Mutating an antibody Fv against a Streptomyces 4Fe-4S Wbl-type domain-containing protein

Target sequence: MSHQRDLPMPPLTGDEPCTTTYGFFLDNYDQHSGDVVAASTMCRRCPLVRACFIWALANPTLSTDGIWGATTPWQRKQLRKELRHRLGSQSMKRALRSEYARAVAALPRSTA

Starting Fv: VH: QVQLQESGPGLVKPSETLSLTCTVSGFMNDNTDFHWVRQAPGKGLEWLGVINSEGDAYYNTPFTSRLTISVDTSKNQFSLKLSSVTAADTAVYYCARERNGAFDHWGQGTLVTVSS VL: EIVLTQSPDFQSVTPKEKVTITCRASQSASFMLHWYQQKPDQSPKLLIKHRTKRISGIPSRFSGSGSGTDFTLTINSLEAEDAATYYCQQFNYSGFTFGQGTKLEIK

Predicted structure:
Amino acid sequence: MSHQRDLPMPPLTGDEPCTTTYGFFLDNYDQHSGDVVAASTMCRRCPLVRACFIWALANPTLSTDGIWGATTPWQRKQLRKELRHRLGSQSMKRALRSEYARAVAALPRSTA
Amino acid sequence: QVQLQESGPGLVKPSETLSLTCTVSGFMNDNTDFHWVRQAPGKGLEWLGVINSEGDAYYNTPFTSRLTISVDTSKNQFSLKLSSVTAADTAVYYCARERNGAFDHWGQGTLVTVSS
Amino acid sequence: EIVLTQSPDFQSVTPKEKVTITCRASQSASFMLHWYQQKPDQSPKLLIKHRTKRISGIPSRFSGSGSGTDFTLTINSLEAEDAATYYCQQFNYSGFTFGQGTKLEIK
Repeated sequence: MSHQRDLPMPPLTGDEPCTTTYGFFLDNYDQHSGDVVAASTMCRRCPLVRACFIWALANPTLSTDGIWGATTPWQRKQLRKELRHRLGSQSMKRALRSEYARAVAALPRSTA
Repeated sequence: QVQLQESGPGLVKPSETLSLTCTVSGFMNDNTDFHWVRQAPGKGLEWLGVINSEGDAYYNTPFTSRLTISVDTSKNQFSLKLSSVTAADTAVYYCARERNGAFDHWGQGTLVTVSS
Repeated sequence: EIVLTQSPDFQSVTPKEKVTITCRASQSASFMLHWYQQKPDQSPKLLIKHRTKRISGIPSRFSGSGSGTDFTLTINSLEAEDAATYYCQQFNYSGFTFGQGTKLEIK
């Protein structure tokens, strides 16, 4: 049976842009605003970007606000709607779990 | 301007279910979440859980087995049910609106006493 | 889980003095750290959000600072109406947590 929190927390190291720089929780999430562009750009450089994005999709009330994995709240809401429509709620949960496990497994262990 | 108002019985017997409703004047939208927070007499604030306008809820770990939060957006209401209460659940219960991780609007609070 | 520990638990302060209240997080709370004022028999009131952003209508004598695990609320010239309990609060992947509170009394 599903746990209240479907996915474990992303494996943060403490060096991620959102842990060292503020500006990921905004008053305006218009995708063309400078604040959204800046935060999204920082997320795209983060090795956890994909895992963080999938985690946020799976945890709507813990990600209602904020830029998560270079996505806005509206983008995530639309994606959840599309996934629920195409897959149904149970298949969506399974797909998110599978994609999360793949994203975490693909994380770099060290850089050359 | 958002206003929140708690309502429900002020006295609940041990082992029964505490039930409260929060009425939100204004609007419930995609960018805000609604929470229950309580405060035992003389104690600090304790977060209970959150719900969004789509009915997705998340509960603080100690309460996951006893707490249910629900929403009725057609009535601009969300509610709390806490089962199997004891004297330790005696507290002022607040509903609050959250945006960007901060509770920017609070109800006035309602005291619920758990007593025989 | 993140634990927020405030210091001091209470303090008696003379009007016009500077007051500093600290909040220490057991893990980094750089995401979202906020401060509330609660006067006796009243609901909490948000003072400062996102570490440093004062809410509209809050007097300029209130300021917030800090990063990582150490955060501070400063009241630069205390007034009698500032007698209250102050709470820090954070939000992260684990949810929402409050500090235990700091009670200020005016002498």

The site on this Wbl-type protein is mostly loop. The heavy chain (HC) starts against Q4, R5, K77 and the stretch from P60 to D65, while the light chain (LC) meets F25, D27, L62 and a hydrophobic patch of M9, L12, W55 and W68. Antibody residues carry HC or LC and are numbered sequentially along each chain; unprefixed residues are the target's.

Every structure and outcome here is computed rather than measured. Each step mutates the parent, meaning the best design so far.

Step 1 makes LC R51A and LC Y93S, and the design ranks far lower. In CDR-L3, LC Y93 covers the hydrophobic patch, whereas LC R51 only grazes Y22. Losing the ring is a plausible cause, but the mutant has no reliable pose to inspect.

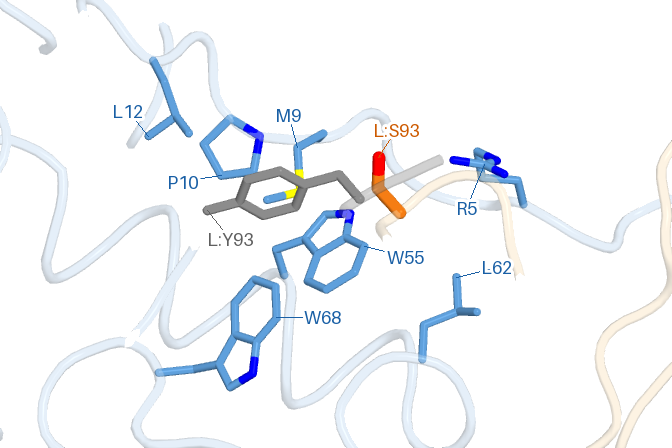
LC Y93S near M9, L12, W55 and W68, with the old side chain gray, the new orange and target residues blue. Each close-up shows one of several predicted models, with close polar atoms joined by dashes; the discussion ignores those that don't recur across predictions.

Step 2 combines HC N100H with LC K53R, and predicted affinity increases. The CDR-H3 asparagine simply rests on D65; histidine packs against F25 and L26 and hydrogen-bonds to D65 and the L26 backbone. LC 53 trades its D27 salt bridge for packing on Y22, and HC R99 now pairs with D27. Both mutations carry forward.

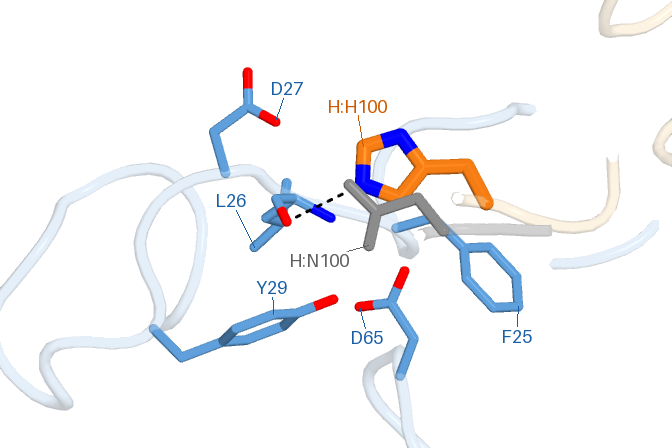
HC N100H with F25, L26, D27 and D65.

With HC N52L and LC G95P, step 3 ranks far lower. HC N52 lies against T61, and LC G95 brushes L62. No dependable pose emerges, so blaming a lost polar group or a stiffened loop is conjecture.

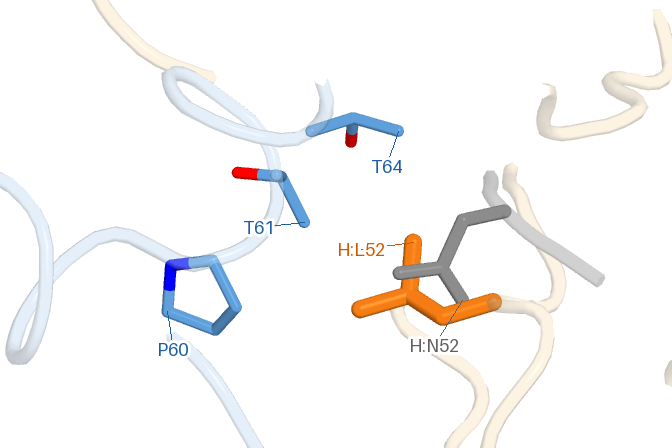
HC N52L with P60, T61 and T64.

In step 4, HC D33N and LC S94N, the modelled interface improves. HC N33 in CDR-H1 keeps the contacts with T64 and adds a hydrogen bond to the T61 backbone, probably because an amide can donate where a carboxylate cannot. LC 94 loses its backbone bond to R5. The pair joins the parent.

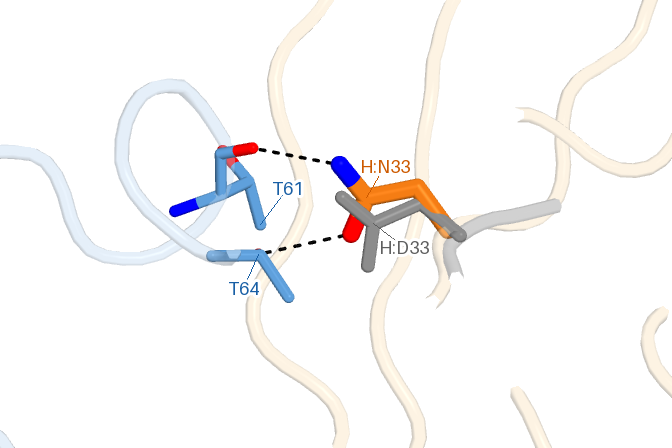
HC D33N with T61 and T64.

Step 5, LC F31I with LC Y93S, is predicted to be damaging. LC F31 in CDR-L1 spans C18, T19, T21 and F25, but isoleucine holds only T19. Serine hardly reaches the hydrophobic patch, and LC F91 loses W68. Either smaller side chain could account for the decline.

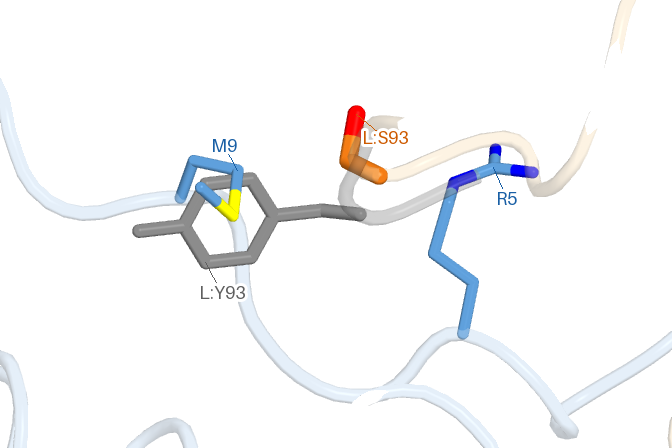
LC Y93S near R5 and M9, with the old binder laid onto the new pose.

Step 6 introduces HC V50H and LC G95F, and the modelled interface deteriorates sharply. Histidine gains packing on T61, but phenylalanine finds no stable partner. HC Y59, LC F31 and LC F91 lose packing on Q4, C18 and L62 respectively, suggesting that the added bulk unsettles the fit.

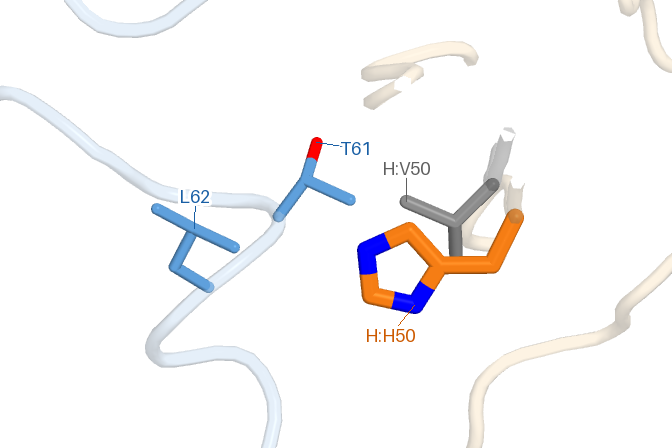
HC V50H with T61 and L62.

For step 7, HC S53D and HC Y58E in CDR-H2, predicted affinity decreases. The aspartate gains a salt bridge to K77, but glutamate gives up the tyrosine's contact with L62, and HC Y59 releases Q4. The new charge pair apparently cannot compensate.

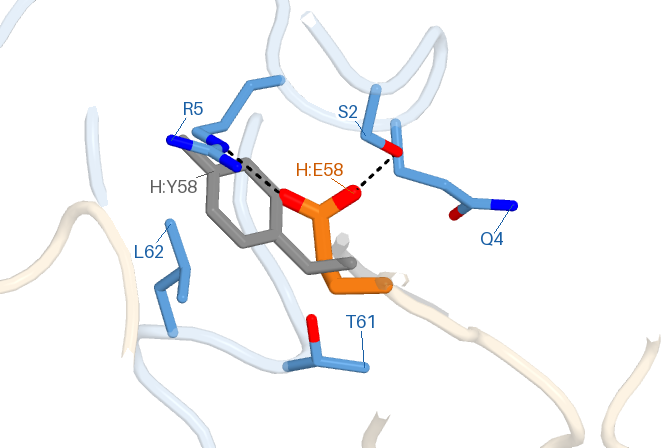
HC Y58E with Q4, R5, T61 and L62.

Step 8 pairs HC N33F with LC Y93W and ranks far lower. Phenylalanine cannot make the asparagine's hydrogen bonds to T61 and T64, and tryptophan may be too large for the hydrophobic patch. The pose is too uncertain to confirm either idea.

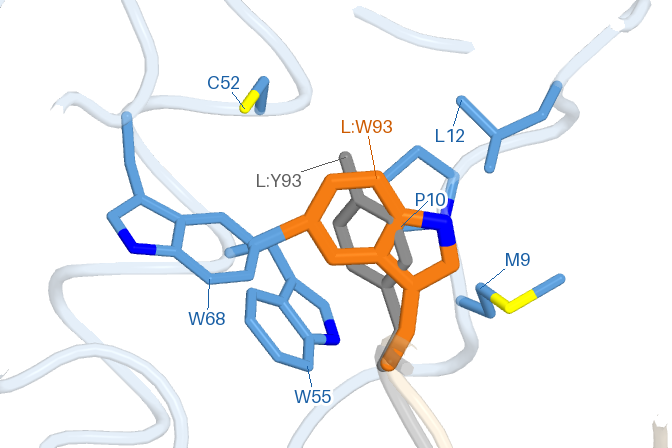
LC Y93W with M9, L12, W55 and W68.

HC Y58N and LC F31Y, in step 9, are predicted to be damaging. HC 58 exchanges packing on Q4 and L62 for a hydrogen bond to D6. LC Y31 keeps F25 and gains Y22 but leaves C18, T19 and T21. Lost packing seems to outweigh the gains.

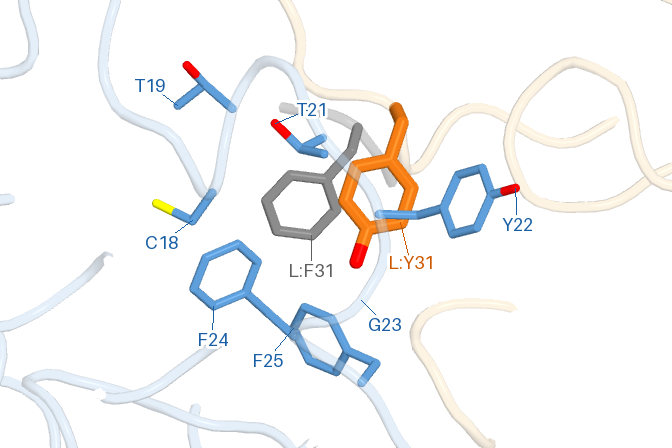
LC F31Y with C18, T19, Y22 and F25.

Step 10 makes HC N31Y and HC Y58E, and the design ranks lower. The new tyrosine turns glancing contacts with Y29 and P73 into packing. Glutamate pairs with R5 and touches T61, but the old ring's hold on Q4 and L62 is gone, and HC Y59 again releases Q4.

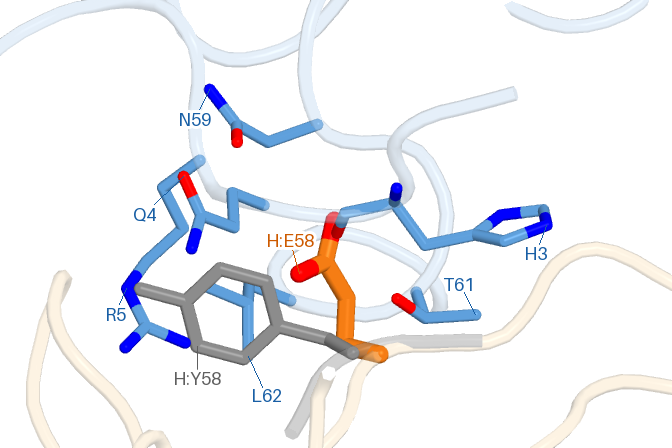
HC Y58E with Q4, R5, T61 and L62.

Step 11, LC S30V with LC F31M, is predicted to be advantageous. Valine, like serine, only skims T19. Methionine keeps C18 and F25 and swaps T19 and T21 for W68, perhaps because a flexible chain reaches where a ring cannot. LC T52 also gains a hydrogen bond to Y22. Both mutations are kept.

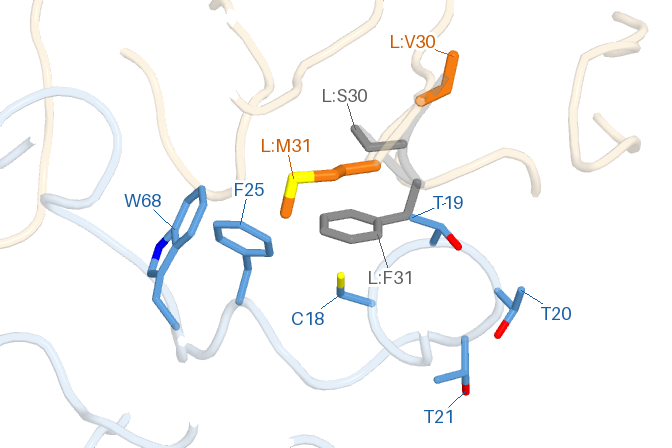
LC F31M and LC S30V with C18, T19, F25 and W68.

In step 12, HC N31Y and LC N92H leave predicted affinity about the same. Both replace lightly engaged asparagines: tyrosine settles on Y29 and P73, histidine on M9 and L12. The contacts do not explain the lack of benefit, and the parent stays.

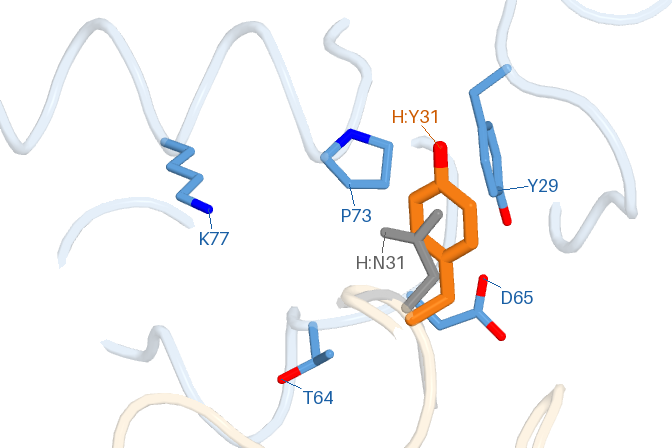
HC N31Y with Y29 and P73.

Step 13 combines HC Y58E and LC Y93S, and the modelled interface deteriorates greatly. HC 58 retains T61 but loses Q4, D6 and L62, while serine gives up the packing across the hydrophobic patch. The pose shifts, as one might expect if both rings act as anchors.

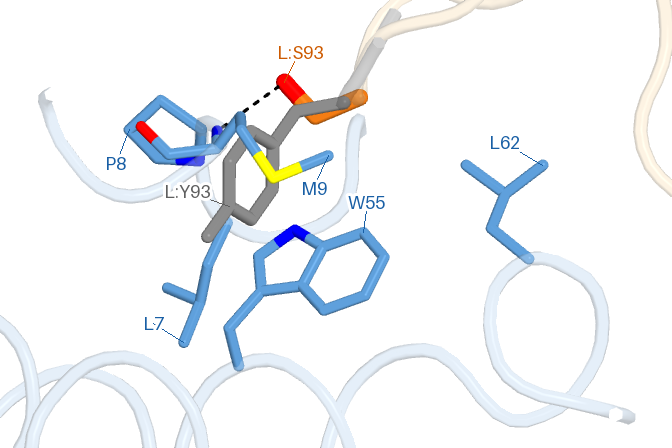
LC Y93S near L7, P8, M9 and L62, with the old binder laid onto the new pose.

Step 14 applies LC R51A and LC Y93S to the current parent, and it ranks lower. Serine retains M9, W55 and W68 but loses P10, L12 and C52. LC 51 remains peripheral, though LC T52 loses its bond to Y22. The penalty is milder than in step 1, possibly because the accumulated mutations steady the pose.

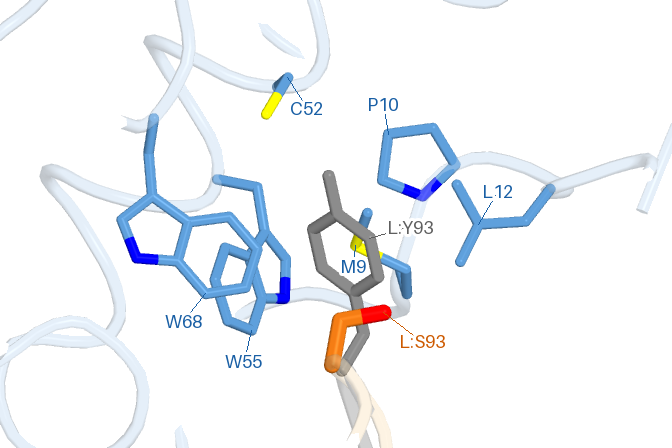
LC Y93S with M9, P10, L12, C52, W55 and W68.

Step 15, LC Y93F with LC N94I, is predicted to be tolerated, with no real gain, so the parent stands. Phenylalanine reproduces the tyrosine's packing, implying that the ring matters more than the hydroxyl. Isoleucine firms up a faint contact with M9.

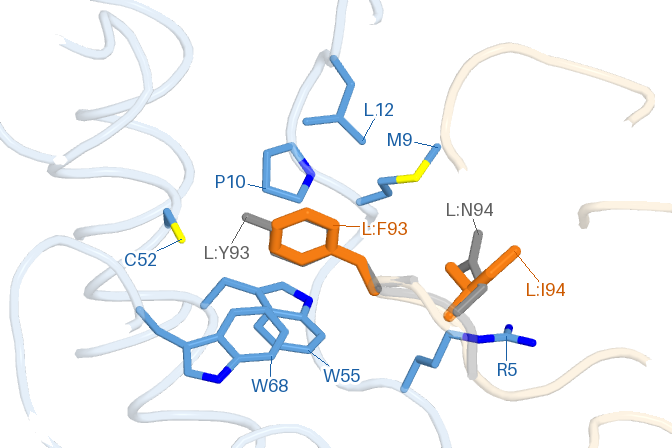
LC Y93F and LC N94I with M9, L12, W55 and W68.

With LC F91Y and LC G95A in step 16, predicted affinity decreases. Tyrosine keeps F25 and W68 but replaces packing on L62 with a hydrogen bond to its backbone, while alanine presses against L62. HC V50, HC D56 and HC Y58 all lose contacts with T61, so crowding may disturb this target loop.

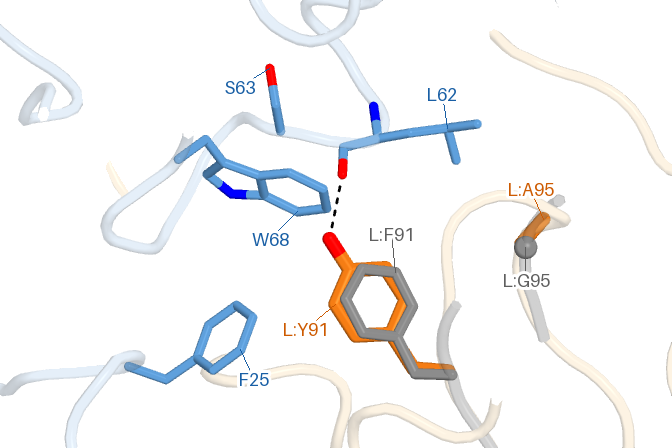
LC F91Y and LC G95A with F25, L62 and W68.

Step 17 makes LC R53I and LC F96V and ranks about level with the parent, which is retained. Marginal contacts with Y22 and L62, respectively, disappear, suggesting that neither contributes much.

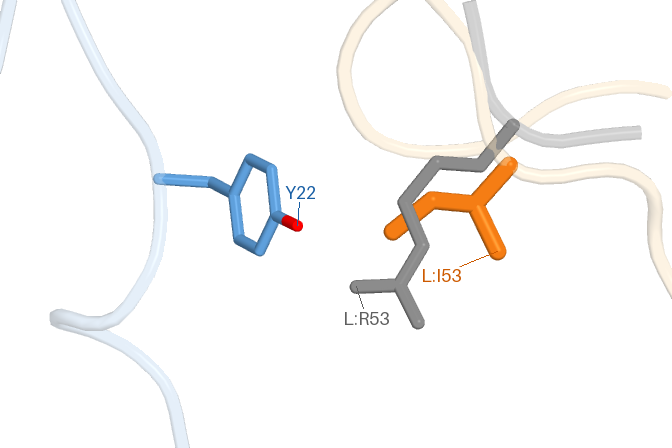
LC R53I with Y22.

The best design comes from step 11 and ranks far above the start, with a confidently predicted interface. It carries HC D33N, HC N100H, LC S30V, LC F31M, LC K53R and LC S94N.

Final Fv: VH: QVQLQESGPGLVKPSETLSLTCTVSGFMNDNTNFHWVRQAPGKGLEWLGVINSEGDAYYNTPFTSRLTISVDTSKNQFSLKLSSVTAADTAVYYCARERHGAFDHWGQGTLVTVSS VL: EIVLTQSPDFQSVTPKEKVTITCRASQSAVMMLHWYQQKPDQSPKLLIKHRTRRISGIPSRFSGSGSGTDFTLTINSLEAEDAATYYCQQFNYNGFTFGQGTKLEIK

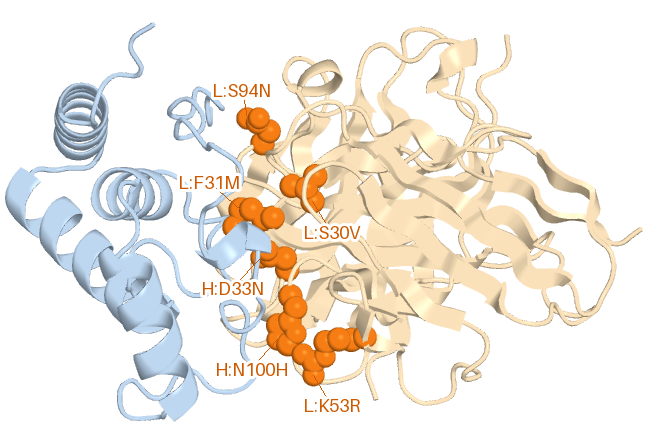
The final complex, with the target pale blue, the binder pale orange and side chains that differ from the start as orange spheres.

Because the mutations come in pairs, individual preferences are inferred. The predictions favor tyrosine or phenylalanine at LC 93, covering M9, P10, L12, C52, W55 and W68, and tyrosine at HC 58, linking Q4 and D6 to T61 and L62. Methionine at LC 31 and phenylalanine at LC 91 suit the nonpolar surface of F25 and W68. The exposed loop backbone appears to want hydrogen-bond donors: asparagine at HC 33 for T61, and histidine at HC 100 for L26.

The predictions disfavor replacing either anchoring tyrosine with a smaller polar or acidic residue, even when a salt bridge results. They also argue against bulk near T61 to T64: every design that enlarges LC G95, HC N33, HC V50 or HC N52 ranks lower. Extra packing from HC 31, LC 92 or LC 94 brings no clear predicted benefit.